# Mutating a nanobody against a DUF1934 domain-containing protein

The target was a DUF1934 domain-containing protein from unclassified Bacillota.

Target sequence: MEFVTDGRLYFRNGAAYVVYEESGVSGMPSGKTVLKVKDDTVRMRRAGGEVNAELYFERGKRFSSTYDTPYGSMGVEVLTNLVENGLDTETGSGKISINYDVSLEGLAEGKNQLTIDIL

Starting nanobody, numbered sequentially rather than by an antibody scheme: QVQLQESGGGLVQAGGSLRLSCAASGRPSSIFSMGWFRQAPGKEREFVAAVVFDFNLAYYADSVKGRFTISRDNAKNTVFLQMNSLKPEDTAVYYCAGNRNPSRFRTEGEADYWGKGTQVTVSS

The predicted pose of the binder on its target:
């Protein structure tokens, strides 16, 4: 799945913050997403819409959280295989890639690849 | 109100393939997962496959694993069921279904939305 949106990039205290919004088109939940990128770690938070979620990605680490909606909540666990931070702080552009395994409260498991291209 | 519309059913020879489609309309952003159940004559409606939207993760009944593939077209709120290596025991009415509560979705009691069904008949 791929989408393009306008976003904002901020640099604060050795971290990059990527902020963008989603409108709920095609079944995607609406809300605001903030990525905090520091070294080769990423914290992702979605809020301000129908869904609240937080995920943390660091190579070799597990992270457990909840996926909260107006209709209920579900446990989420990720295991990060790789984080590549290709962001160039001079140009404000680059690619951030996250490869991880995901488990949804014993319901389903799979592998995901998230790629953020900042142009 | 969410509405689900199935298509793609029909008659096929054993060993053949069919692809079912289910389009969601109304307020599809309330859908957590969508999938397929089936009901053979004289049997209860049983789970076949589902995909969780926000994580794009699929899961299957053991009887169809390896033969059926569920997929999603995010741009159109459409879910597909590719059915390969079909057997006569796959003959059933196939129902598209969806839920909004982020809970396990494997029994008909957990579904919030249903399509009208499409017949699949596999001849030997």
């Amino acid at each position: 799945m791929e989408f393009v949106t306008d976003g904002r990039l901020y640099f604060r205290n050795g971290a990059a913050y990527v902020v963008y919004e989603e409108s709920g088109v095609s079944g995607m939940p609406s809300g605001k997403t903030v990525l905090k990128v520091k070294d080769d770690t990423v914290r992702m938070r979605r809020a301000g819409g129908e869904v609240n979620a937080e995920l943390y990605f660091e190579r070799g680490k597990r992270f457990s959280s909840t996926y909260d909606t107006p209709y209920g909540s579900m446990g989420v666990e990720v295991l990060t295989n790789l984080v590549e931070n290709g962001l160039d702080t001079e140009t404000g552009s680059g690619k951030i890639s996250i490869n991880y395994d995901v488990s949804l409260e014993g319901l389903a498991e799979g592998k995901n690849q998230l790629t953020i291209d900042i142009l | 109100q969410v509405q689900l519309q199935e298509s793609g059913g029909g008659l096929v020879q054993a060993g053949g393939s069919l692809r079912l489609s289910c389009a969601a309309s109304g307020r599809p952003s309330s859908i957590f997962s969508m999938g397929w159940f089936r009901q053979a004559p004289g049997k209860e409606r049983e789970f076949v496959a589902a995909v969780v939207f926000d994580f794009n993760l699929a899961y299957y009944a053991d009887s169809v694993k390896g033969r059926f593939t569920i997929s999603r077209d995010n741009a159109k709120n459409t879910v597909f069921l590719q059915m390969n290596s079909l057997k006569p025991e796959d003959t059933a009415v196939y129902y598209c279904a969806g839920n909004r509560n982020p809970s396990r979705f494997r029994t008909e009691g957990e579904a919030d939305y249903w399509g009208k069904g499409t017949q699949v008949t596999v001849s030997s």

All structures and outcomes here were computed, and none was confirmed by experiment.

## The CDR loops and their aromatic contacts

With binder Leu57 to Gly, Tyr59 to Asp and Arg100 to Leu, predicted binding weakened sharply relative to the starting design. In CDR2, Leu57 had rested on target Val102, Leu104 and Ala108 through Gly110, with Tyr59 against target Leu107. Arg100 in CDR3 had met target Tyr71. The mutant could not be placed reliably, so its contacts were unknown. Stripping two large side chains from a mostly nonpolar surface was a plausible cause, though the three mutations were not separated.

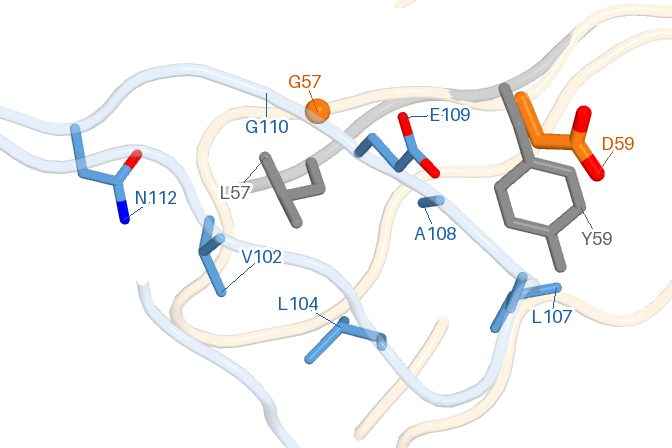
Leu57 to Gly and Tyr59 to Asp overlaid on the earlier pose near target Val102, Leu104 and Leu107, with old side chains gray, new ones orange and target residues blue. The close-ups each come from a single predicted structure, whose polar contacts are dashed; the description keeps to bonds found in a majority of the models.

Phe32 to Lys in CDR1 gave a far worse predicted binder. The phenylalanine had lain against target Tyr67 and Met74, and the lysine mutant had no dependable pose. Aromatic rings pair well with tyrosine and methionine, so a flexible, charged chain probably made a poor substitute.

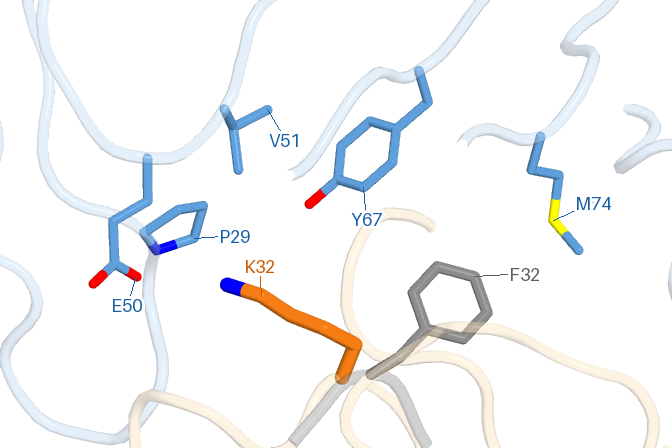
Phe32 to Lys overlaid on the earlier pose, with target Pro29, Glu50, Tyr67 and Met74.

Predicted affinity for the Phe32 to Asp mutant also fell steeply, and nothing could be said with confidence about what replaced the contacts with target Tyr67 and Met74. Since both charges failed, the likelier problem was losing the ring or burying a charge of either sign.

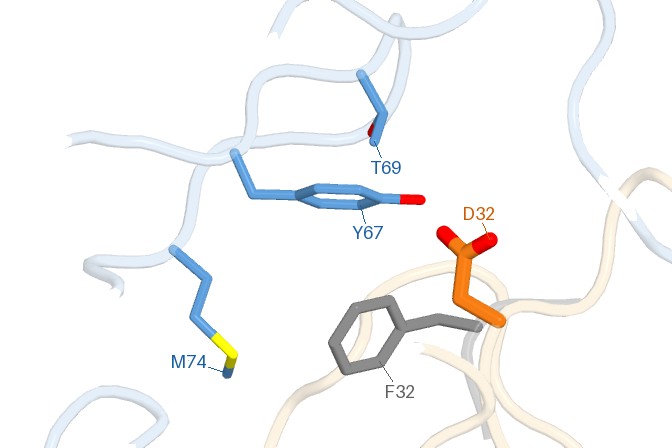
Phe32 to Asp overlaid on the earlier pose beside target Tyr67, Thr69 and Met74.

The Phe55 to Leu mutant was compared with the running best, still the starting design, and its modelled binding was worse. This CDR2 ring had sat among target Tyr67, Val76, Val102 and Leu104, whereas the mutant's placement was uncertain. Leucine kept the hydrophobic character, which suggested that the site also needed the size or flat shape of the ring.

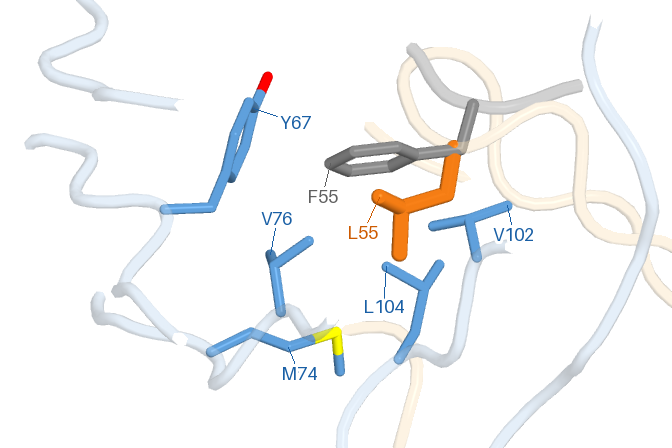
Phe55 to Leu overlaid on the earlier pose among target Tyr67, Val76, Val102 and Leu104.

The predicted consequence of Ser103 to Arg in CDR3 was roughly preserved binding. Serine had only grazed target Met74 and Leu107, and arginine only grazed the latter. Neither seemed engaged enough for the extra bulk and charge to matter, and the mutation was not kept.

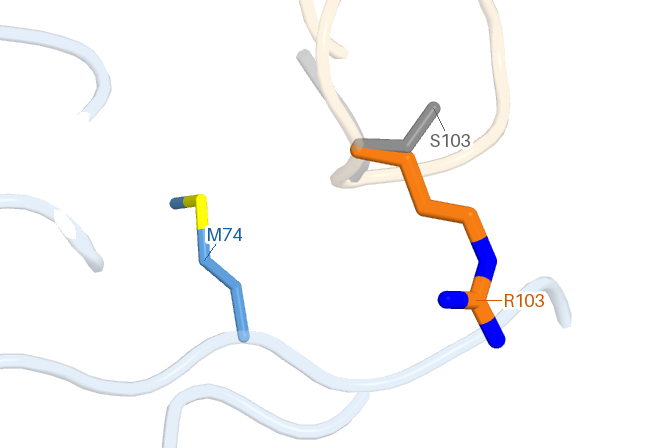
Ser103 to Arg beside target Met74.

With Ser29 to Pro, Ser30 to Asp and Val52 to Ala, computed binding weakened. In CDR1, Ser29 had brushed target Gly24, Gly27 and Glu50, and Ser30 had touched target Tyr71. Val52 in CDR2 had leaned on target Leu104. No trustworthy pose emerged. A stiffer loop, a new charge or reduced hydrophobic bulk could each have contributed.

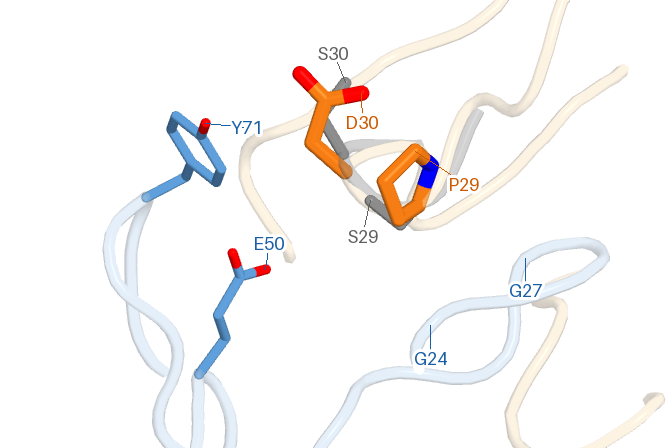
Ser29 to Pro and Ser30 to Asp with target Gly24, Gly27, Glu50 and Tyr71.

Phe55 to His made a much worse binder in the prediction. The packing against target Tyr67, Val76, Val102 and Leu104 gave way to an unresolved arrangement. Histidine is aromatic but smaller and more polar than phenylalanine. Together with the leucine result, this suggested a preference for a ring that was both large and nonpolar.

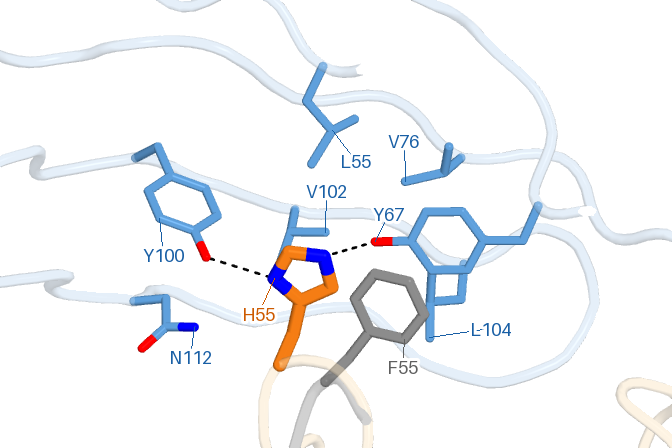
Phe55 to His among target Tyr67, Val76, Tyr100, Val102 and Leu104.

## CDR2 and CDR3 around target Leu104 and Leu107

Predicted affinity went up for the mutant combining Val52 to Ile and Ala58 to Lys. Isoleucine kept the contact with target Leu104, while lysine made no persistent contact where alanine had skimmed target Ala108. Elsewhere, binder Phe53 gained target Gly27, and binder Tyr59 and Arg104 left target Leu107. The extra carbon at position 52 may have improved the fit, but neither mutation was tested alone. Both were carried forward in the new running best.

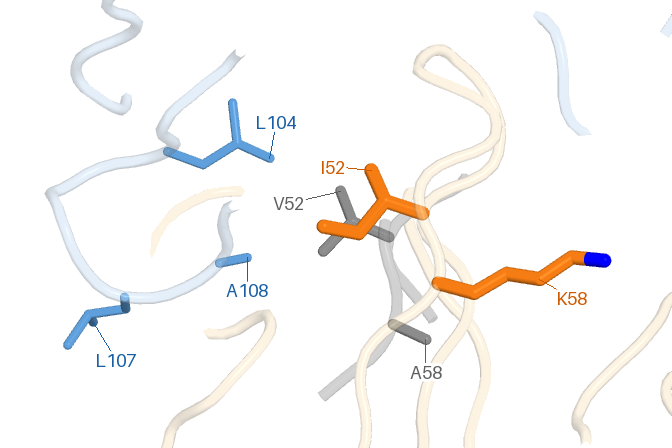
Val52 to Ile and Ala58 to Lys with target Leu104, Leu107 and Ala108.

Set against that design, a mutant with Phe55 to Ile, Pro102 to Asp and Arg106 to Ile was predicted to bind far worse. Phe55 had contacted target Tyr67, Val76 and Leu104, with a backbone hydrogen bond to target Asn112. In CDR3, Pro102 had nestled against target Thr69 and Gly72 through Met74, and Arg106 against target Leu107. The mutant lacked a credible pose. Losing the ring fitted the earlier results at position 55, although either CDR3 change might have added to the damage.

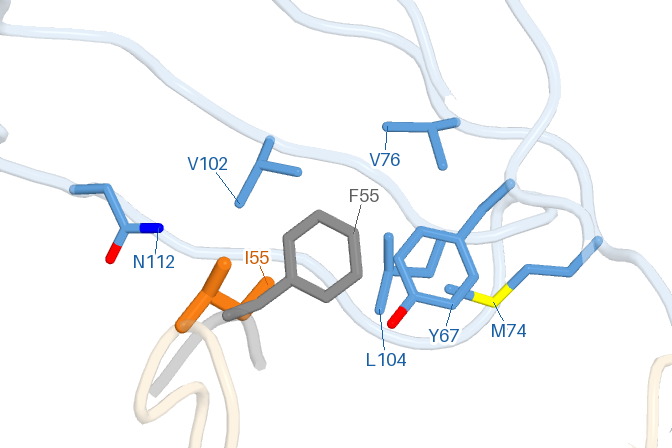
Phe55 to Ile overlaid on the earlier pose near target Tyr67, Val76, Leu104 and Asn112.

The expected consequence of Phe105 to Leu and Glu110 to Asp, both in CDR3, was weakened binding. Position 105 lost its faint touch on target Leu107, and position 110 had no lasting contact before or after. Binder Phe53 and Pro102 lost target Gly27 and Thr69, respectively, while binder Phe55 and Arg104 gained target Val102 and Leu107. The contacts did not clearly explain the decline, which may have reflected altered loop shape.

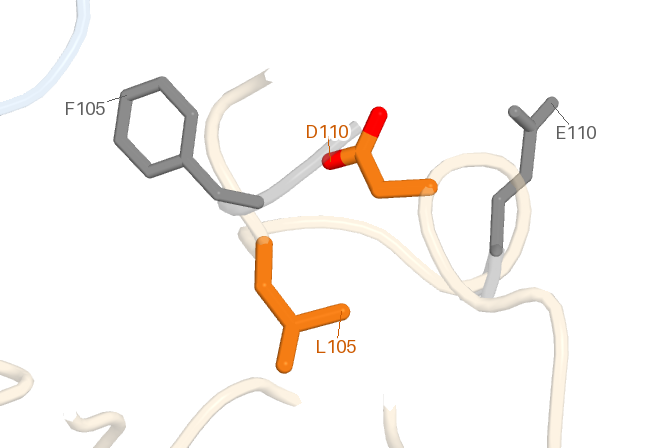
Phe105 to Leu and Glu110 to Asp, with the old binder overlaid on the new pose and no target residue near enough to draw.

With Ile52 to Phe, Asp54 to Ile and Phe105 to Leu, modelled binding weakened. Phe52 reached target Ala108 as well as Leu104, but Leu105 made no stable contact and binder Phe53 lost target Gly27. Asp54 had touched target Pro29 and Tyr67, hydrogen-bonded to that tyrosine and formed a salt bridge with target Arg46. Isoleucine retained only the tyrosine packing. The lost polar interactions plausibly outweighed the added nonpolar contact.

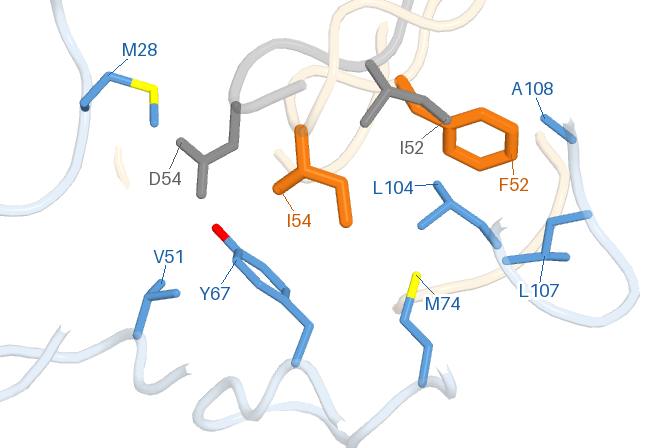
Asp54 to Ile and Ile52 to Phe with target Met28, Tyr67, Leu104 and Ala108.

Leu57 to Val, Phe105 to Arg and Arg106 to Gln together gave a worse predicted binder. The shorter valine held target Leu104 and Ala108 but no longer reached target Val102, Glu109 or Gly110. Arg105 remained marginal at target Leu107, and Gln106 let go of it. New contacts from binder Ser29 to target Gly24 and binder Ile52 to target Leu107 apparently did not compensate, nor did a hydrogen bond from binder Ser103 to the backbone of target Ser73.

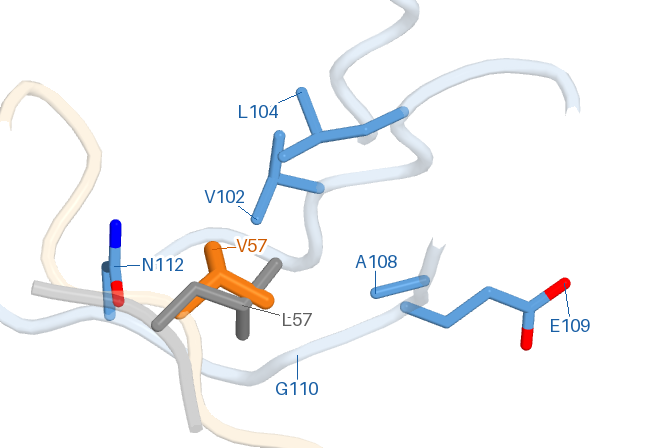
Leu57 to Val with target Val102, Leu104, Ala108, Glu109 and Gly110.

Predicted affinity dropped heavily with Ile52 to Tyr and Pro102 to Val. Isoleucine had met target Leu104, and proline had fitted against target Thr69 and Gly72 through Met74. The new complex was too uncertain to read. Crowding at position 52 and loss of proline's backbone restraint were both possible explanations.

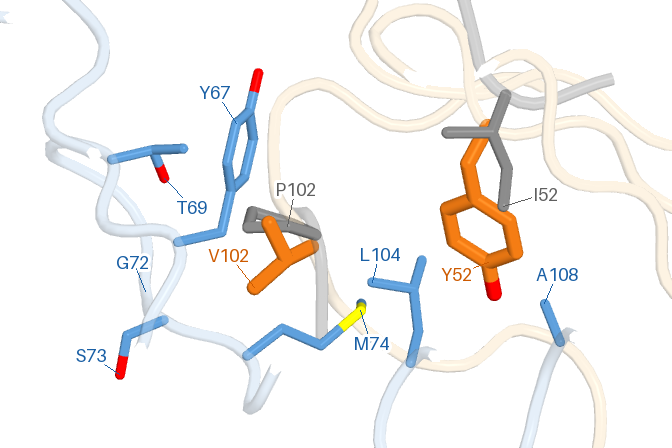
Pro102 to Val and Ile52 to Tyr with target Thr69, Gly72, Met74 and Leu104.

## CDR2 along the target's strands

The mutant carrying Phe55 to Thr and Arg106 to Phe was weighed against the running best, and its computed binding was far worse. No reliable pose showed what became of Phe55's contacts with target Tyr67, Val76 and Leu104, or Arg106's with target Leu107. Small, polar threonine was the stronger suspect, since every other replacement of Phe55 had also accompanied a decline.

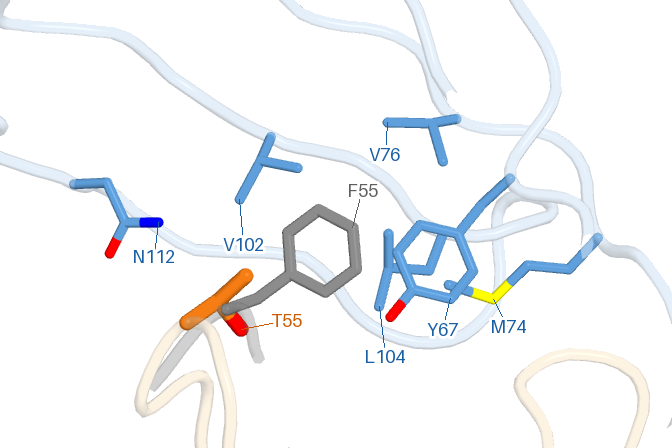
Phe55 to Thr overlaid on the earlier pose among target Tyr67, Val76, Val102 and Leu104.

The predicted consequence of Leu57 to Val alone was greatly weakened binding. Leucine had spanned target Val102, Leu104 and Ala108 through Gly110, and this mutant could not be positioned with confidence. Valine is shorter and branches closer to the backbone, so reach probably mattered. The same mutation had cost less alongside the changes at binder positions 105 and 106, a warning against assuming that more mutations mean more damage.

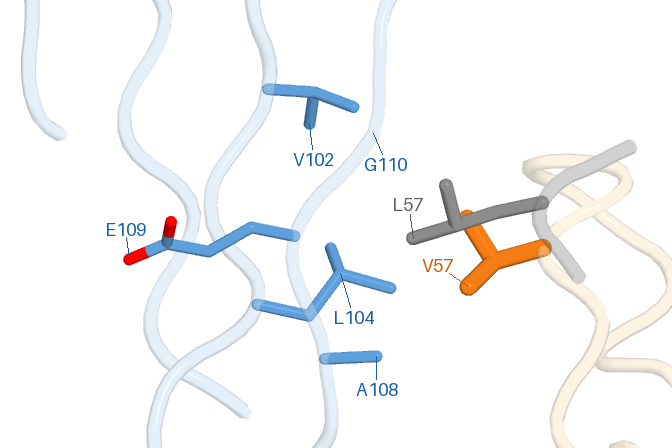
Leu57 to Val beside target Val102, Leu104 and Ala108 through Gly110.

With Phe53 to Gly and Asp54 to Phe, predicted binding weakened severely. Phe53 had rested on target Gly27, and Asp54 had supplied the salt bridge to target Arg46 and the hydrogen bond to target Tyr67. The mutant's pose was unsettled, but a phenylalanine side chain can form neither bond, and glycine may also have loosened the loop.

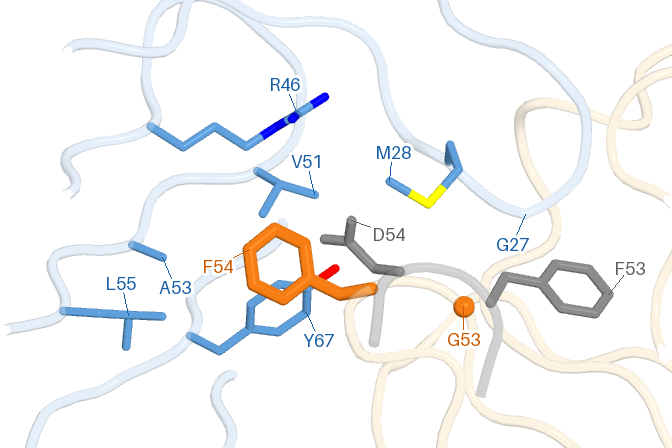
Asp54 to Phe and Phe53 to Gly with target Gly27, Met28, Arg46 and Tyr67.

## CDR1 and CDR3 around target Met74

Phe32 to Tyr produced a better predicted binder. The ring exchanged target Tyr67 and Met74 for target Pro29 and Val51. Binder Ser29 gained a backbone-to-backbone hydrogen bond with target Gly27, binder Phe53 moved from that glycine to target Met28, and binder Phe55 picked up target Met44, while binder Asp54 lost target Pro29. Unlike lysine and aspartate, tyrosine preserved an uncharged ring. No hydrogen bond was seen for its hydroxyl, so the gain may have come from this repacking. Tyr32 joined Ile52 and Lys58 in the running best.

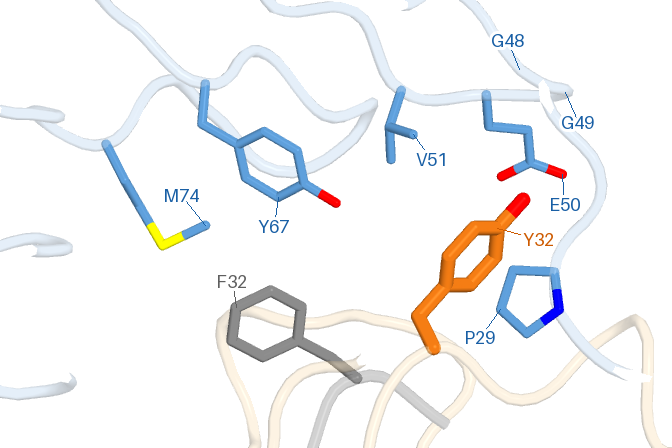
Phe32 to Tyr with target Pro29, Val51, Tyr67 and Met74.

Predicted affinity rose for the mutant with Asn101 to Lys, Ser103 to Leu and Arg104 to Leu. Lys101 kept the contact with target Tyr71, and Leu103 added that tyrosine to serine's contact with target Met74. Where binder Arg104 had no consistent partner, the new leucine met target Met74, Leu104 and Glu105.

The pose also shifted. Binder Tyr32 and Asp54 gained target Met28, and Asp54 came near the like charge of target Glu22. Binder Ser29 lost its hydrogen bond, Tyr32 lost target Val51, and Phe55 lost target Ala53. Better hydrophobic coverage by CDR3 probably outweighed these costs, though no single mutation could be credited. All three were kept.

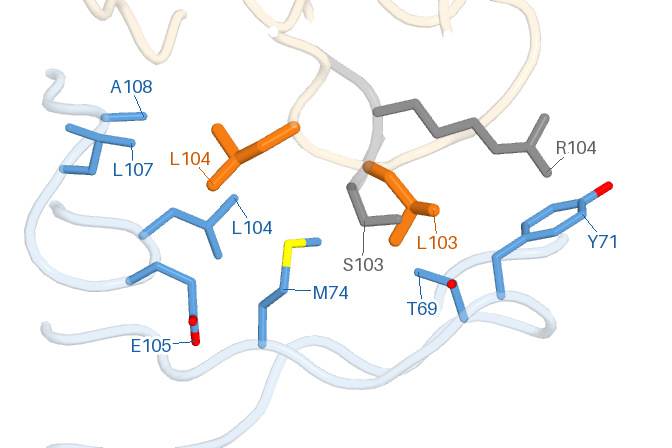
Ser103 to Leu and Arg104 to Leu with target Tyr71, Met74, Leu104 and Glu105.

## The interface as a whole

The best design overall carried Phe32 to Tyr, Val52 to Ile, Ala58 to Lys, Asn101 to Lys, Ser103 to Leu and Arg104 to Leu. It was predicted to bind far better than the starting nanobody, with a confidently modelled interface.

Final sequence: QVQLQESGGGLVQAGGSLRLSCAASGRPSSIYSMGWFRQAPGKEREFVAAVIFDFNLKYYADSVKGRFTISRDNAKNTVFLQMNSLKPEDTAVYYCAGNRKPLLFRTEGEADYWGKGTQVTVSS

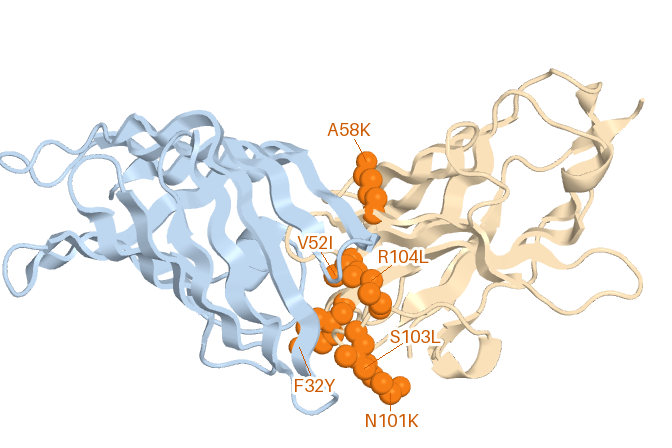
The whole final complex, with the target pale blue, the binder pale orange and side chains that differ from the start as orange spheres.

The predictions favored a binder anchored through CDR2. The clearest preferences, both backed by single mutations, were a large nonpolar ring at position 55 and leucine's reach at position 57. In the final complex, binder Phe55 sat among target Met44, Arg46, Leu55, Tyr67, Tyr100 and Val102, while binder Leu57 covered target Val102 through Leu104, Ala108 and Glu109. Aspartate at binder position 54 appeared to suit target Arg46 and Tyr67, and a medium aliphatic residue appeared best at 52, although both were changed only in combinations.

Around that core, the predictions favored an uncharged aromatic at binder position 32, with tyrosine ending up against target Met28 and Pro29. In CDR3 they favored keeping Pro102 and, as a set, lysine at 101 with leucines at 103 and 104 over target Tyr71, Met74 and Leu104. They disfavored charge at binder position 32, smaller or more polar residues at 55 and shorter ones at 57. Less directly, they also argued against large rings at 52, nonpolar replacements for Asp54 and the removal of Pro102.